Side-chain replacements in a nanobody against an immunity protein

The target is the Immunity protein 63 domain-containing protein from Eubacteriales.

Target sequence, possibly a single domain of the protein: MLSTEELKKYVYNEIRTNLGDVNYDKLFFKEGTDNSVEGTYIFSKYNEYHILYTEKGRIRSDILTDDKREVLWHAVQVISVEIIMNFAILNREKGKDFRRAFFAKEIEVFSLFGEDFEKRKKEEIEIILKDNPYNDV

Starting nanobody, numbered sequentially along the chain: EVQLVESGGGVVQPGGSLRLSCAASGFTFSSYIDYWYRQAAGIERELIATIYPNGKAFYVDSVKGRFTISRDNSENTMYLQMNSLRAEDTGLYYCARFTLRRDRKLYWGQGTLVTVSS

Computed backbone of the complex, before any changes:
């Protein structure tokens, strides 16, 4: 088990190696939440990693794992969403569903972190598209 | 203040090669996602290649195996090596840079013309 600080170093190093210097405004490595500061709080306690997602001063999810790669998965979700969204808006194909550019970039970004992340992201998107197929126009 | 300047375009025969350069200046960040786009007459601008800070590159199918994006961070320059050129590769080639840290903005060069003519 990594300490909270060791976990932070692991996550920051993986992200820096693959994406370089990025903005961590919504990602905090500390126990609990802080005075309505919205974001994702990650800490190590009782041989488990805790991932607390907060929004509007409330805990919206609380994930427990013993796997540092699961922590990395959630951290990449947090820091990459704005990058992927900005790209998708700027590169949307005329007359096509916005999600086409978004999902393609999302798979590409997650693939930087390994084949396991790439495969998992593809599977998530496949499930979404089964329920909500692309709607061009 | 910030600037991307492409060079290396020209006229080349089918099957030939060109190397495009994109010199960057005025950037105050250390981490970028860099791109090449191209635009043929009457067609929307097309993303053709991407390179990430870790050096990993991605390509659209029409250029895979023929084009190589690269970057020299010490020279603040990115490149597009284009081999086995075809008539359909004719167009205006733009480099672009996405800044990850502060303003999360896509910056564009002016373009360099590549003409592949038989």

All structures and changes in binding described here are computer predictions, and none comes from a laboratory measurement.

The first mutant makes two replacements, Y52F and F58T, in the nanobody's CDR2 loop. Tyr52 lies against target Leu19, Glu108, Val109 and Leu112 and hydrogen-bonds to Lys105 and Glu108, while the binder's Phe58 covers Glu108 and Leu112. The mutant ranks far lower than the parent sequence and has no reliable binding pose. Losing the tyrosine hydroxyl, the ring at 58, or both could be responsible.

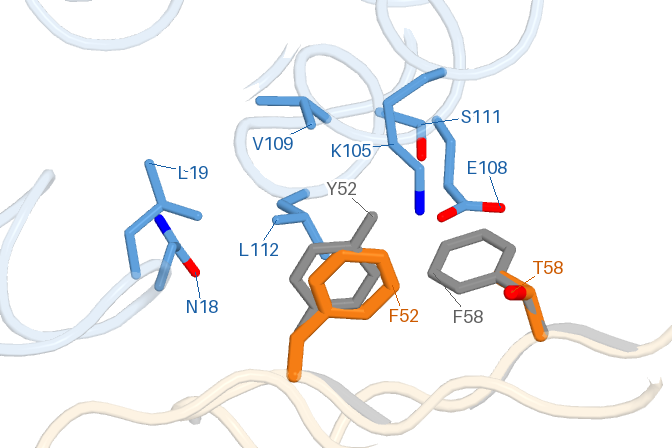
Y52F and F58T laid onto the parent pose near target Lys105, Glu108 and Leu112, with old side chains gray, new ones orange and target residues blue. The close-ups each come from a single predicted structure, whose polar contacts are dashed; some don't hold up in repeat predictions, and the text doesn't count them.

F58L and F98W alter two binder phenylalanines: Phe58, resting on target Glu108 and Leu112, and Phe98 in CDR3, resting on target Ile83 and Asn86. The pair is predicted to be strongly deleterious. The nanobody cannot be placed with confidence. Both positions stay hydrophobic, so shape may matter as well as oiliness at one or both.

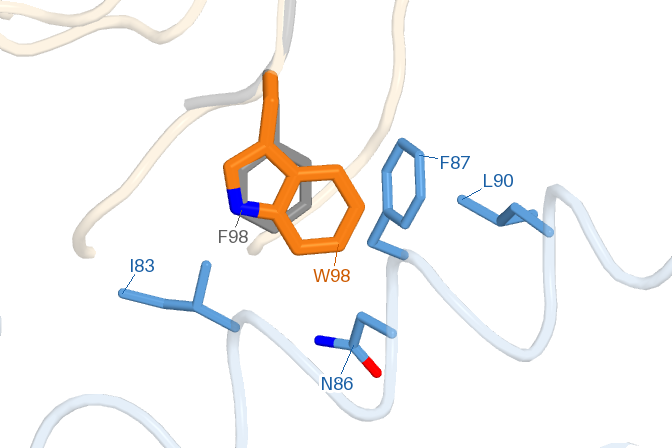
F98W laid onto the parent pose beside target Ile83, Asn86 and Phe87.

Next come T50V and Y52S in CDR2. Thr50 only grazes target Lys105 and Glu108, the hydrogen-bond partners of Tyr52. Predicted affinity is much lower. The nanobody adopts another pose, with Val50 on target Ile89 and Ser52 on target Met85, perhaps because two small side chains cannot hold the site that the tyrosine fills.

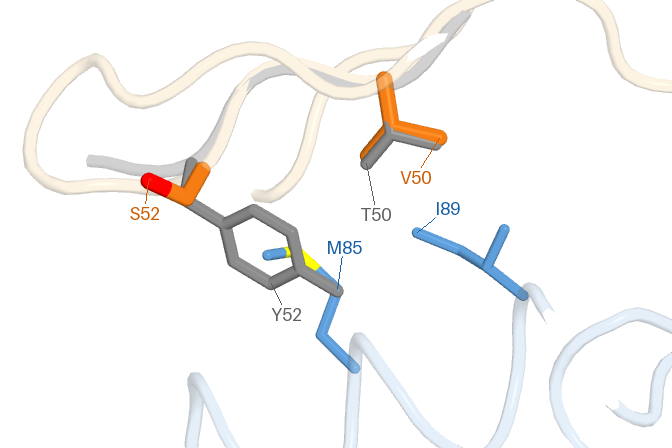
Y52S and T50V near target Met85 and Ile89, with the parent laid onto the new pose.

S31Y and R104F introduce aromatic rings. Ser31 in CDR1 touches target Asp21 and hydrogen-bonds to the backbone of Leu19 and Asp21, and Arg104 in CDR3 forms a salt bridge with target Glu82. The replacements are expected to hurt greatly. No dependable pose emerges, possibly because bulky rings fit poorly where polar contacts stood.

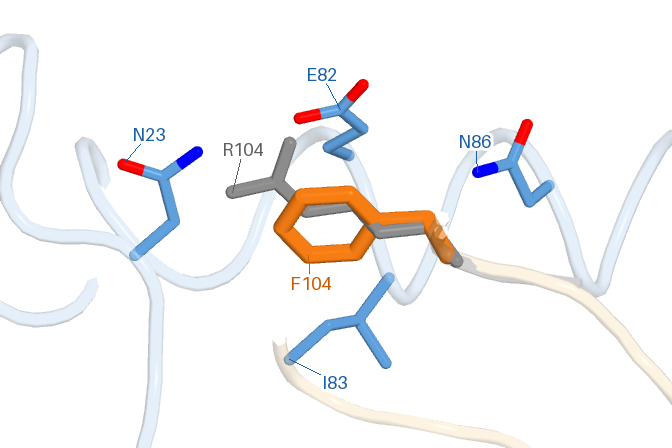
R104F beside target Glu82, Ile83 and Asn86.

In the mutant with Y35F and R101K, the affected residues are Tyr35 in CDR1, which leans on target Phe87, and Arg101 in CDR3, which skims target Asp21 and Asn23. It ranks far lower. Its placement is uncertain, and the old contacts do not explain so large a loss from keeping both a ring and a positive charge.

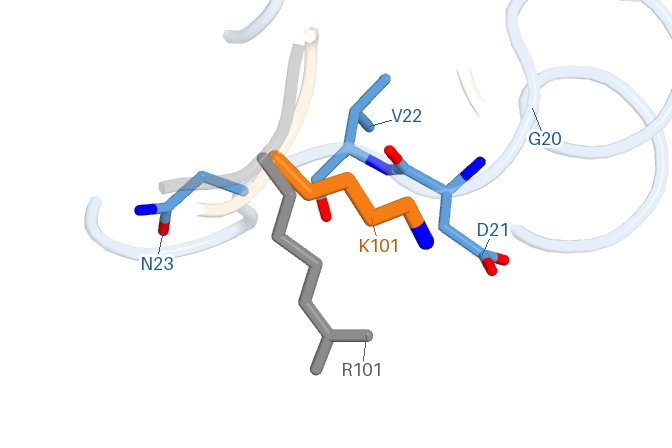
R101K laid onto the parent pose near target Asp21 and Asn23.

Y35V with Y52F removes the ring that meets target Phe87 and the hydroxyl of Tyr52, the partner of target Lys105 and Glu108. This is expected to reduce affinity. The pose changes: Val35 has no lasting contact, and Phe52 moves to target Glu82 and Met85. One or both tyrosines may help set the nanobody's orientation.

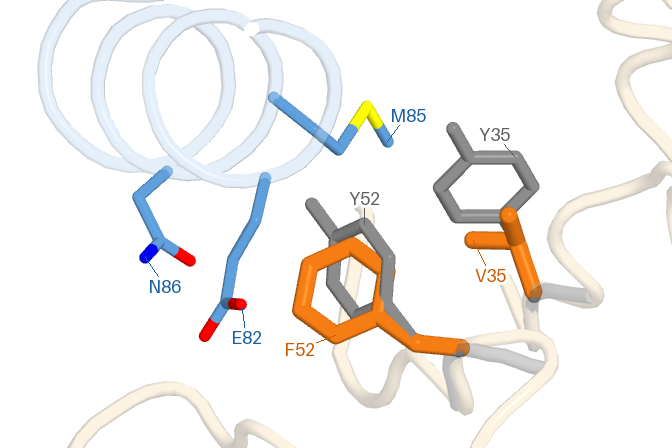
Y52F and Y35V near target Glu82 and Met85, with the parent laid onto the new pose.

Y52H puts a smaller polar ring at that same CDR2 site, while L100R replaces a CDR3 leucine lying on target Val22 and Ile83. The combination is predicted to be highly deleterious, and no trustworthy pose is found. Histidine may fall short of tyrosine's partners, and arginine brings a charge to a nonpolar patch.

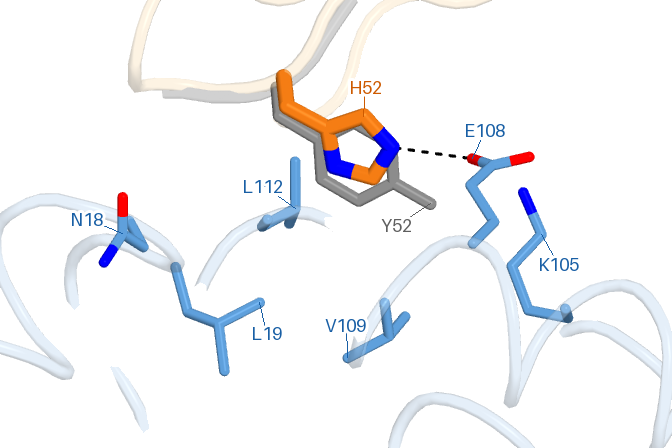
Y52H among target Leu19, Lys105, Glu108 and Leu112.

P53A and F58D both fall in CDR2, where Pro53 fits against target Leu19 and Gly20 and Phe58 against target Glu108 and Leu112. Predicted affinity is far lower, with the binding mode unresolved. Aspartate could repel Glu108, and alanine could loosen a loop that proline holds in shape.

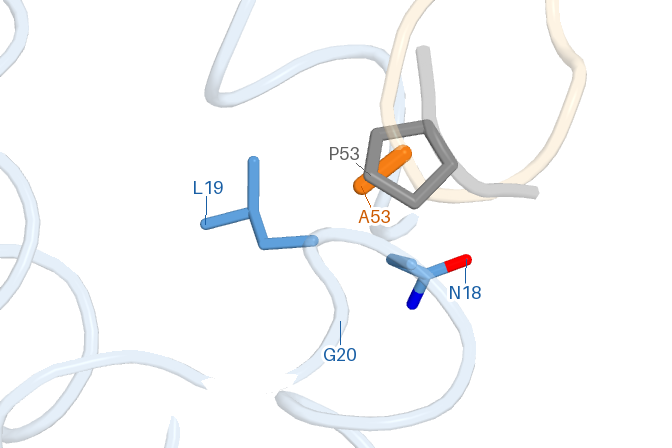
P53A laid onto the parent pose beside target Asn18, Leu19 and Gly20.

S31T and R101Y face one target loop, where Ser31 bonds to the backbone of Leu19 and Asp21, and the binder's Arg101 brushes Asp21 and Asn23. The mutant ranks lower, so the starting design remains the parent sequence. Thr31 touches target Gly20 and keeps only the backbone bond to Asp21, while Tyr101 rests on Asp21. The added packing may not repay the missing bond.

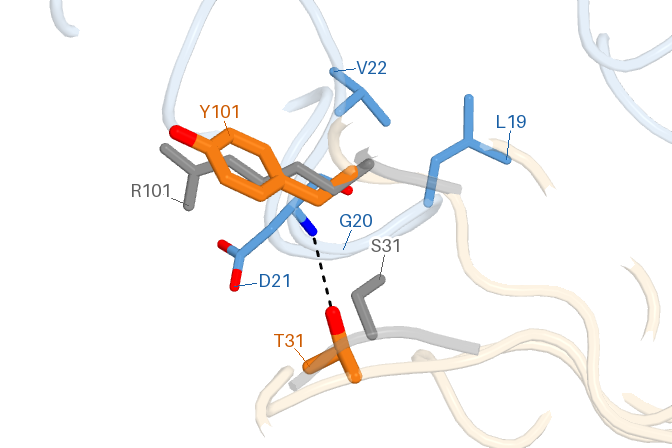
S31T and R101Y along target Leu19, Gly20, Asp21 and Val22.

R101K and K105P change two CDR3 residues: Arg101, in marginal contact with target Asp21 and Asn23, and the binder's own Lys105, which has no consistent partner. Together they are expected to enhance affinity, and this mutant becomes the parent sequence. Lys101 makes no lasting contact, but Pro105 settles on target Asn86 and binder Ile33 now meets target Ile83. Binder Tyr35 leaves Phe87, and Arg104 loses its salt bridge to Glu82. Proline may stiffen CDR3 in a useful shape, although neither replacement is tested alone. The result also casts suspicion on Y35F in the earlier pairing with R101K.

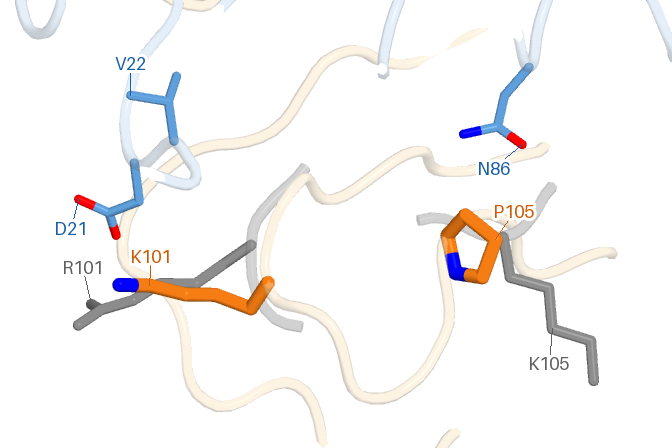
R101K and K105P with target Asp21, Val22 and Asn86.

On this new parent, F29I changes a CDR1 residue with no regular target contact, and F58R replaces the ring over target Glu108 and Leu112. The mutant ranks much lower. Ile29 stays out of contact, while Arg58 touches Glu108 and hydrogen-bonds to target Ser111 but gives up Leu112. Binder Tyr52 also loses target Val109. A polar bond seems a poor exchange for hydrophobic cover, though Ile29 could also disturb its own loop.

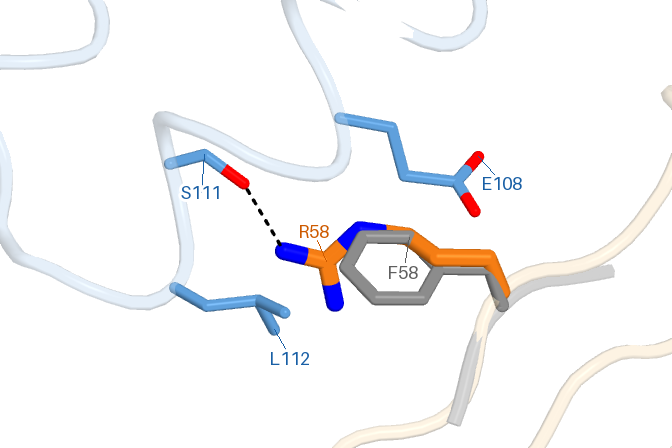
F58R beside target Glu108, Ser111 and Leu112.

Y52F is now paired with P53Y. Tyr52 bonds to target Lys105 and Glu108, and Pro53 lies along target Asn18, Leu19 and Gly20. The pair is expected to hurt. Tyr53 keeps the proline's partners, but Phe52 loses both hydrogen bonds and its contact with Leu19. Elsewhere in the binder, Ser31, Tyr35 and Thr50 gain contacts with target Gly20, Phe87 and Lys105, respectively, while Ile33 leaves Ile83. These gains apparently do not cover the losses.

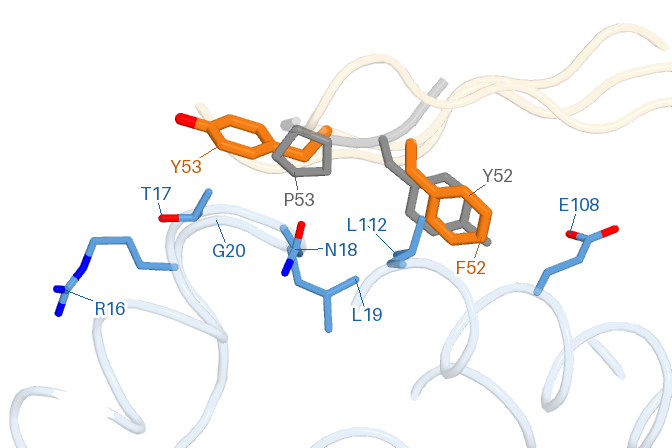
Y52F and P53Y with target Asn18, Leu19, Gly20, Glu108 and Leu112.

Another mutant combines Y52F, again facing target Lys105 and Glu108, with L106I in CDR3, where Leu106 touches target Leu90. Predicted affinity is much lower. Ile106 still meets Leu90, binder Tyr35 regains Phe87, and Phe52 retains all of the tyrosine's packing without its hydrogen bonds. The missing hydroxyl is therefore the likeliest cause.

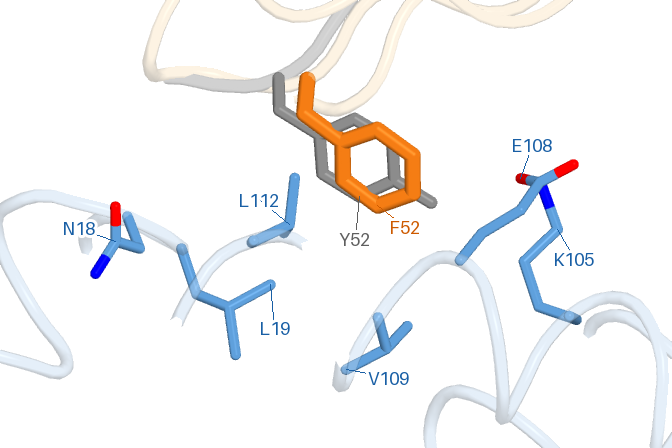
Y52F among target Leu19, Lys105, Glu108, Val109 and Leu112.

I33K replaces the CDR1 isoleucine on target Ile83, and T50W enlarges the threonine at the edge of target Lys105 and Glu108. They are predicted to be strongly deleterious. Trp50 packs and hydrogen-bonds with Glu108, and binder Asn54 and Lys56 gain bonds to the target backbone, but Lys33 sits near the like charge of target Lys105. Framework residues Tyr37 and Leu47 also let go of target Asn91 and Phe87. Repulsion and lost framework contacts probably outweigh the gains.

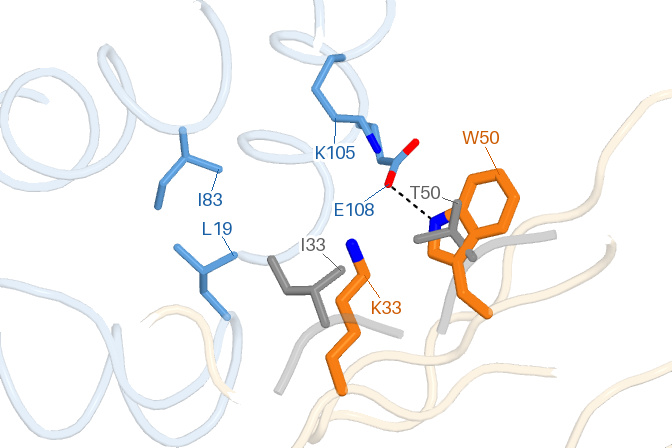
T50W and I33K near target Ile83, Lys105 and Glu108.

L100P and L106I change two CDR3 leucines, which in the parent touch target Val22 and Leu90, respectively. The mutant is predicted to be beneficial and becomes the parent sequence. Pro100 lies against target Asp21 and Val22, and its backbone hydrogen-bonds to Asn23. Ile106 stays on Leu90, while binder Tyr52 loses Val109. The new contacts suggest that proline fits CDR3 to the target loop, but Ile106 may contribute. Its presence here also supports blaming Y52F in their earlier pairing.

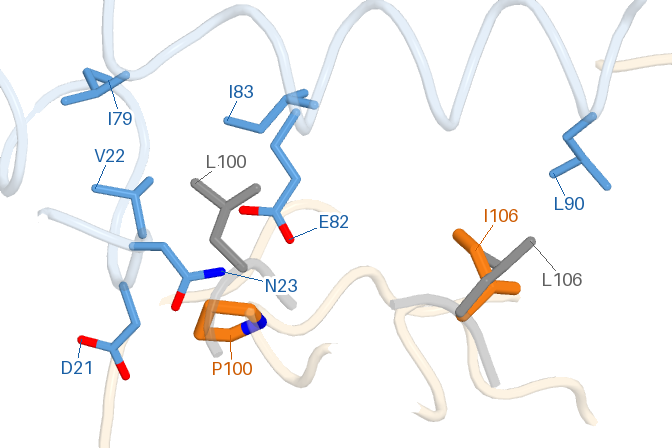
L100P and L106I with target Asp21, Val22, Asn23 and Leu90.

F58Y adds a hydroxyl to the ring on target Glu108 and Leu112, and P100D replaces the proline that engages target Asp21, Val22 and Asn23. This is expected to reduce affinity sharply. Tyr58 keeps Glu108 and bonds to target Ser111 but loses Leu112, and Asp100 scarcely reaches Asn23. Lost packing at both sites is a plausible reason, perhaps along with an acid placed near Asp21.

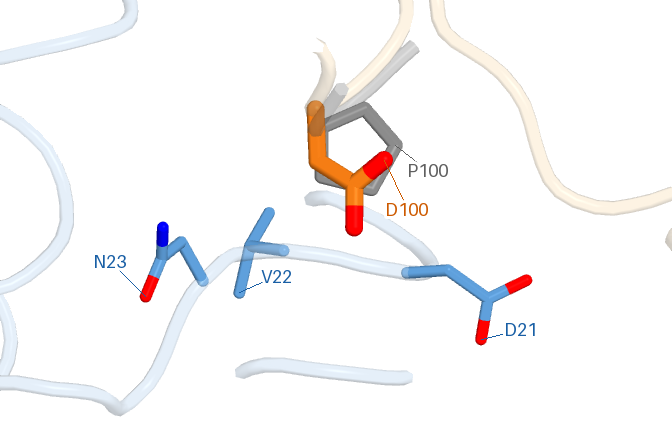
P100D beside target Asp21, Val22 and Asn23.

S31D and P53E introduce two acids. Ser31 by now only brushes target Gly20 and Asp21, while Pro53 rests on target Asn18, Leu19 and Gly20. The mutant ranks far lower and yields no convincing pose. Negative charge may be unwelcome near Asp21, and the proline's close fit may be missed.

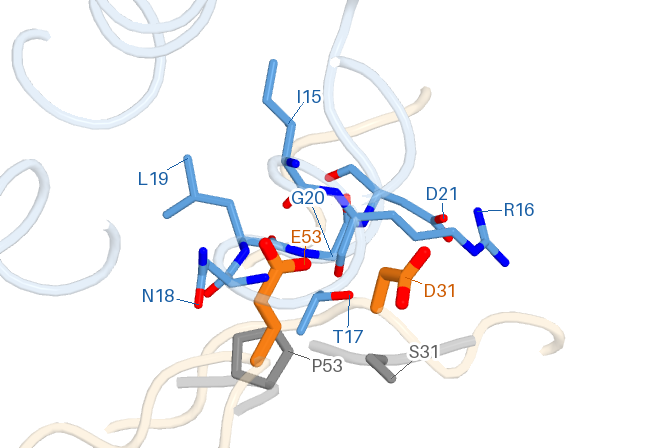
P53E and S31D laid onto the parent pose near target Asn18, Leu19, Gly20 and Asp21.

S30R replaces a CDR1 serine that hydrogen-bonds to target Asp21, and F58L shrinks the side chain on target Glu108 and Leu112. Predicted affinity is lower. Arg30 bonds to Asp21 through its backbone but comes close to target Arg16, and Leu58 reaches only Glu108. Binder Lys56 and Arg102 gain target Ser111 and Glu82, while Ile33 loses Ile83. Charge repulsion and reduced hydrophobic contact could each contribute.

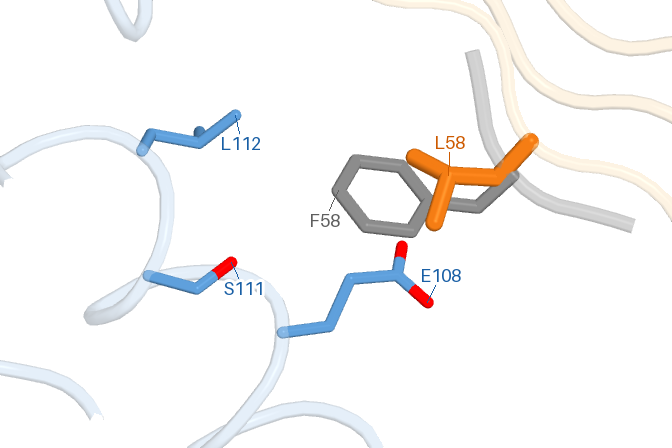
F58L beside target Glu108, Ser111 and Leu112.

The best design carries L100P, R101K, K105P and L106I, all in CDR3. It ranks far higher than the starting nanobody, and its interface is predicted with confidence.

Final sequence: EVQLVESGGGVVQPGGSLRLSCAASGFTFSSYIDYWYRQAAGIERELIATIYPNGKAFYVDSVKGRFTISRDNSENTMYLQMNSLRAEDTGLYYCARFTPKRDRPIYWGQGTLVTVSS

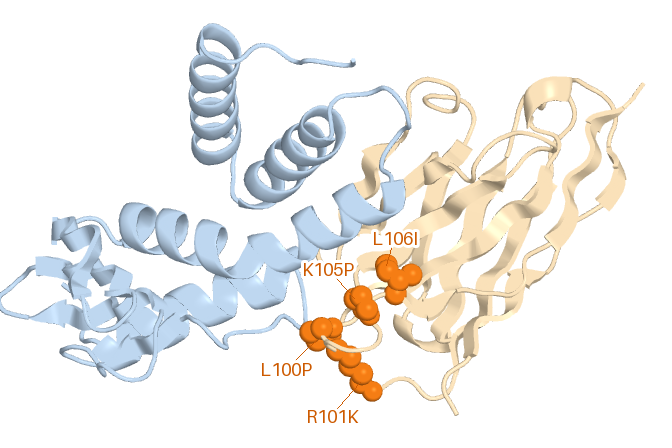
The whole final complex, with the target pale blue, the nanobody pale orange and the side chains from L100P, R101K, K105P and L106I as orange spheres.

Against this target, the predictions favor keeping CDR2 intact. Binder position 52 appears to need tyrosine, with a ring for target Leu19 and Leu112 and a hydroxyl for Lys105 and Glu108. Position 58 favors phenylalanine, since arginine, tyrosine and leucine all lose Leu112, and Pro53 suits the target stretch from Asn18 to Gly20. Every mutant altering these positions ranks lower, although replacements always come in pairs, so individual roles are inferred.

In CDR3, the predictions favor compact, rigid or hydrophobic side chains: Pro100 on target Asp21 and Val22, Pro105 on Asn86, Phe98 on Ile83 and an aliphatic residue at 106 on Leu90. Around them, binder Ser30 bonds to target Asp21 and Ile33 meets Ile83, while the framework sets Tyr37 on Asn91, Glu44 on Lys94, Leu47 on Phe87 and Trp108 on Leu90. The predictions disfavor acids near target Asp21 or Glu108, added positive charges near target Arg16 or Lys105, and trading the hydrophobic contact with Leu112 for a hydrogen bond to Ser111.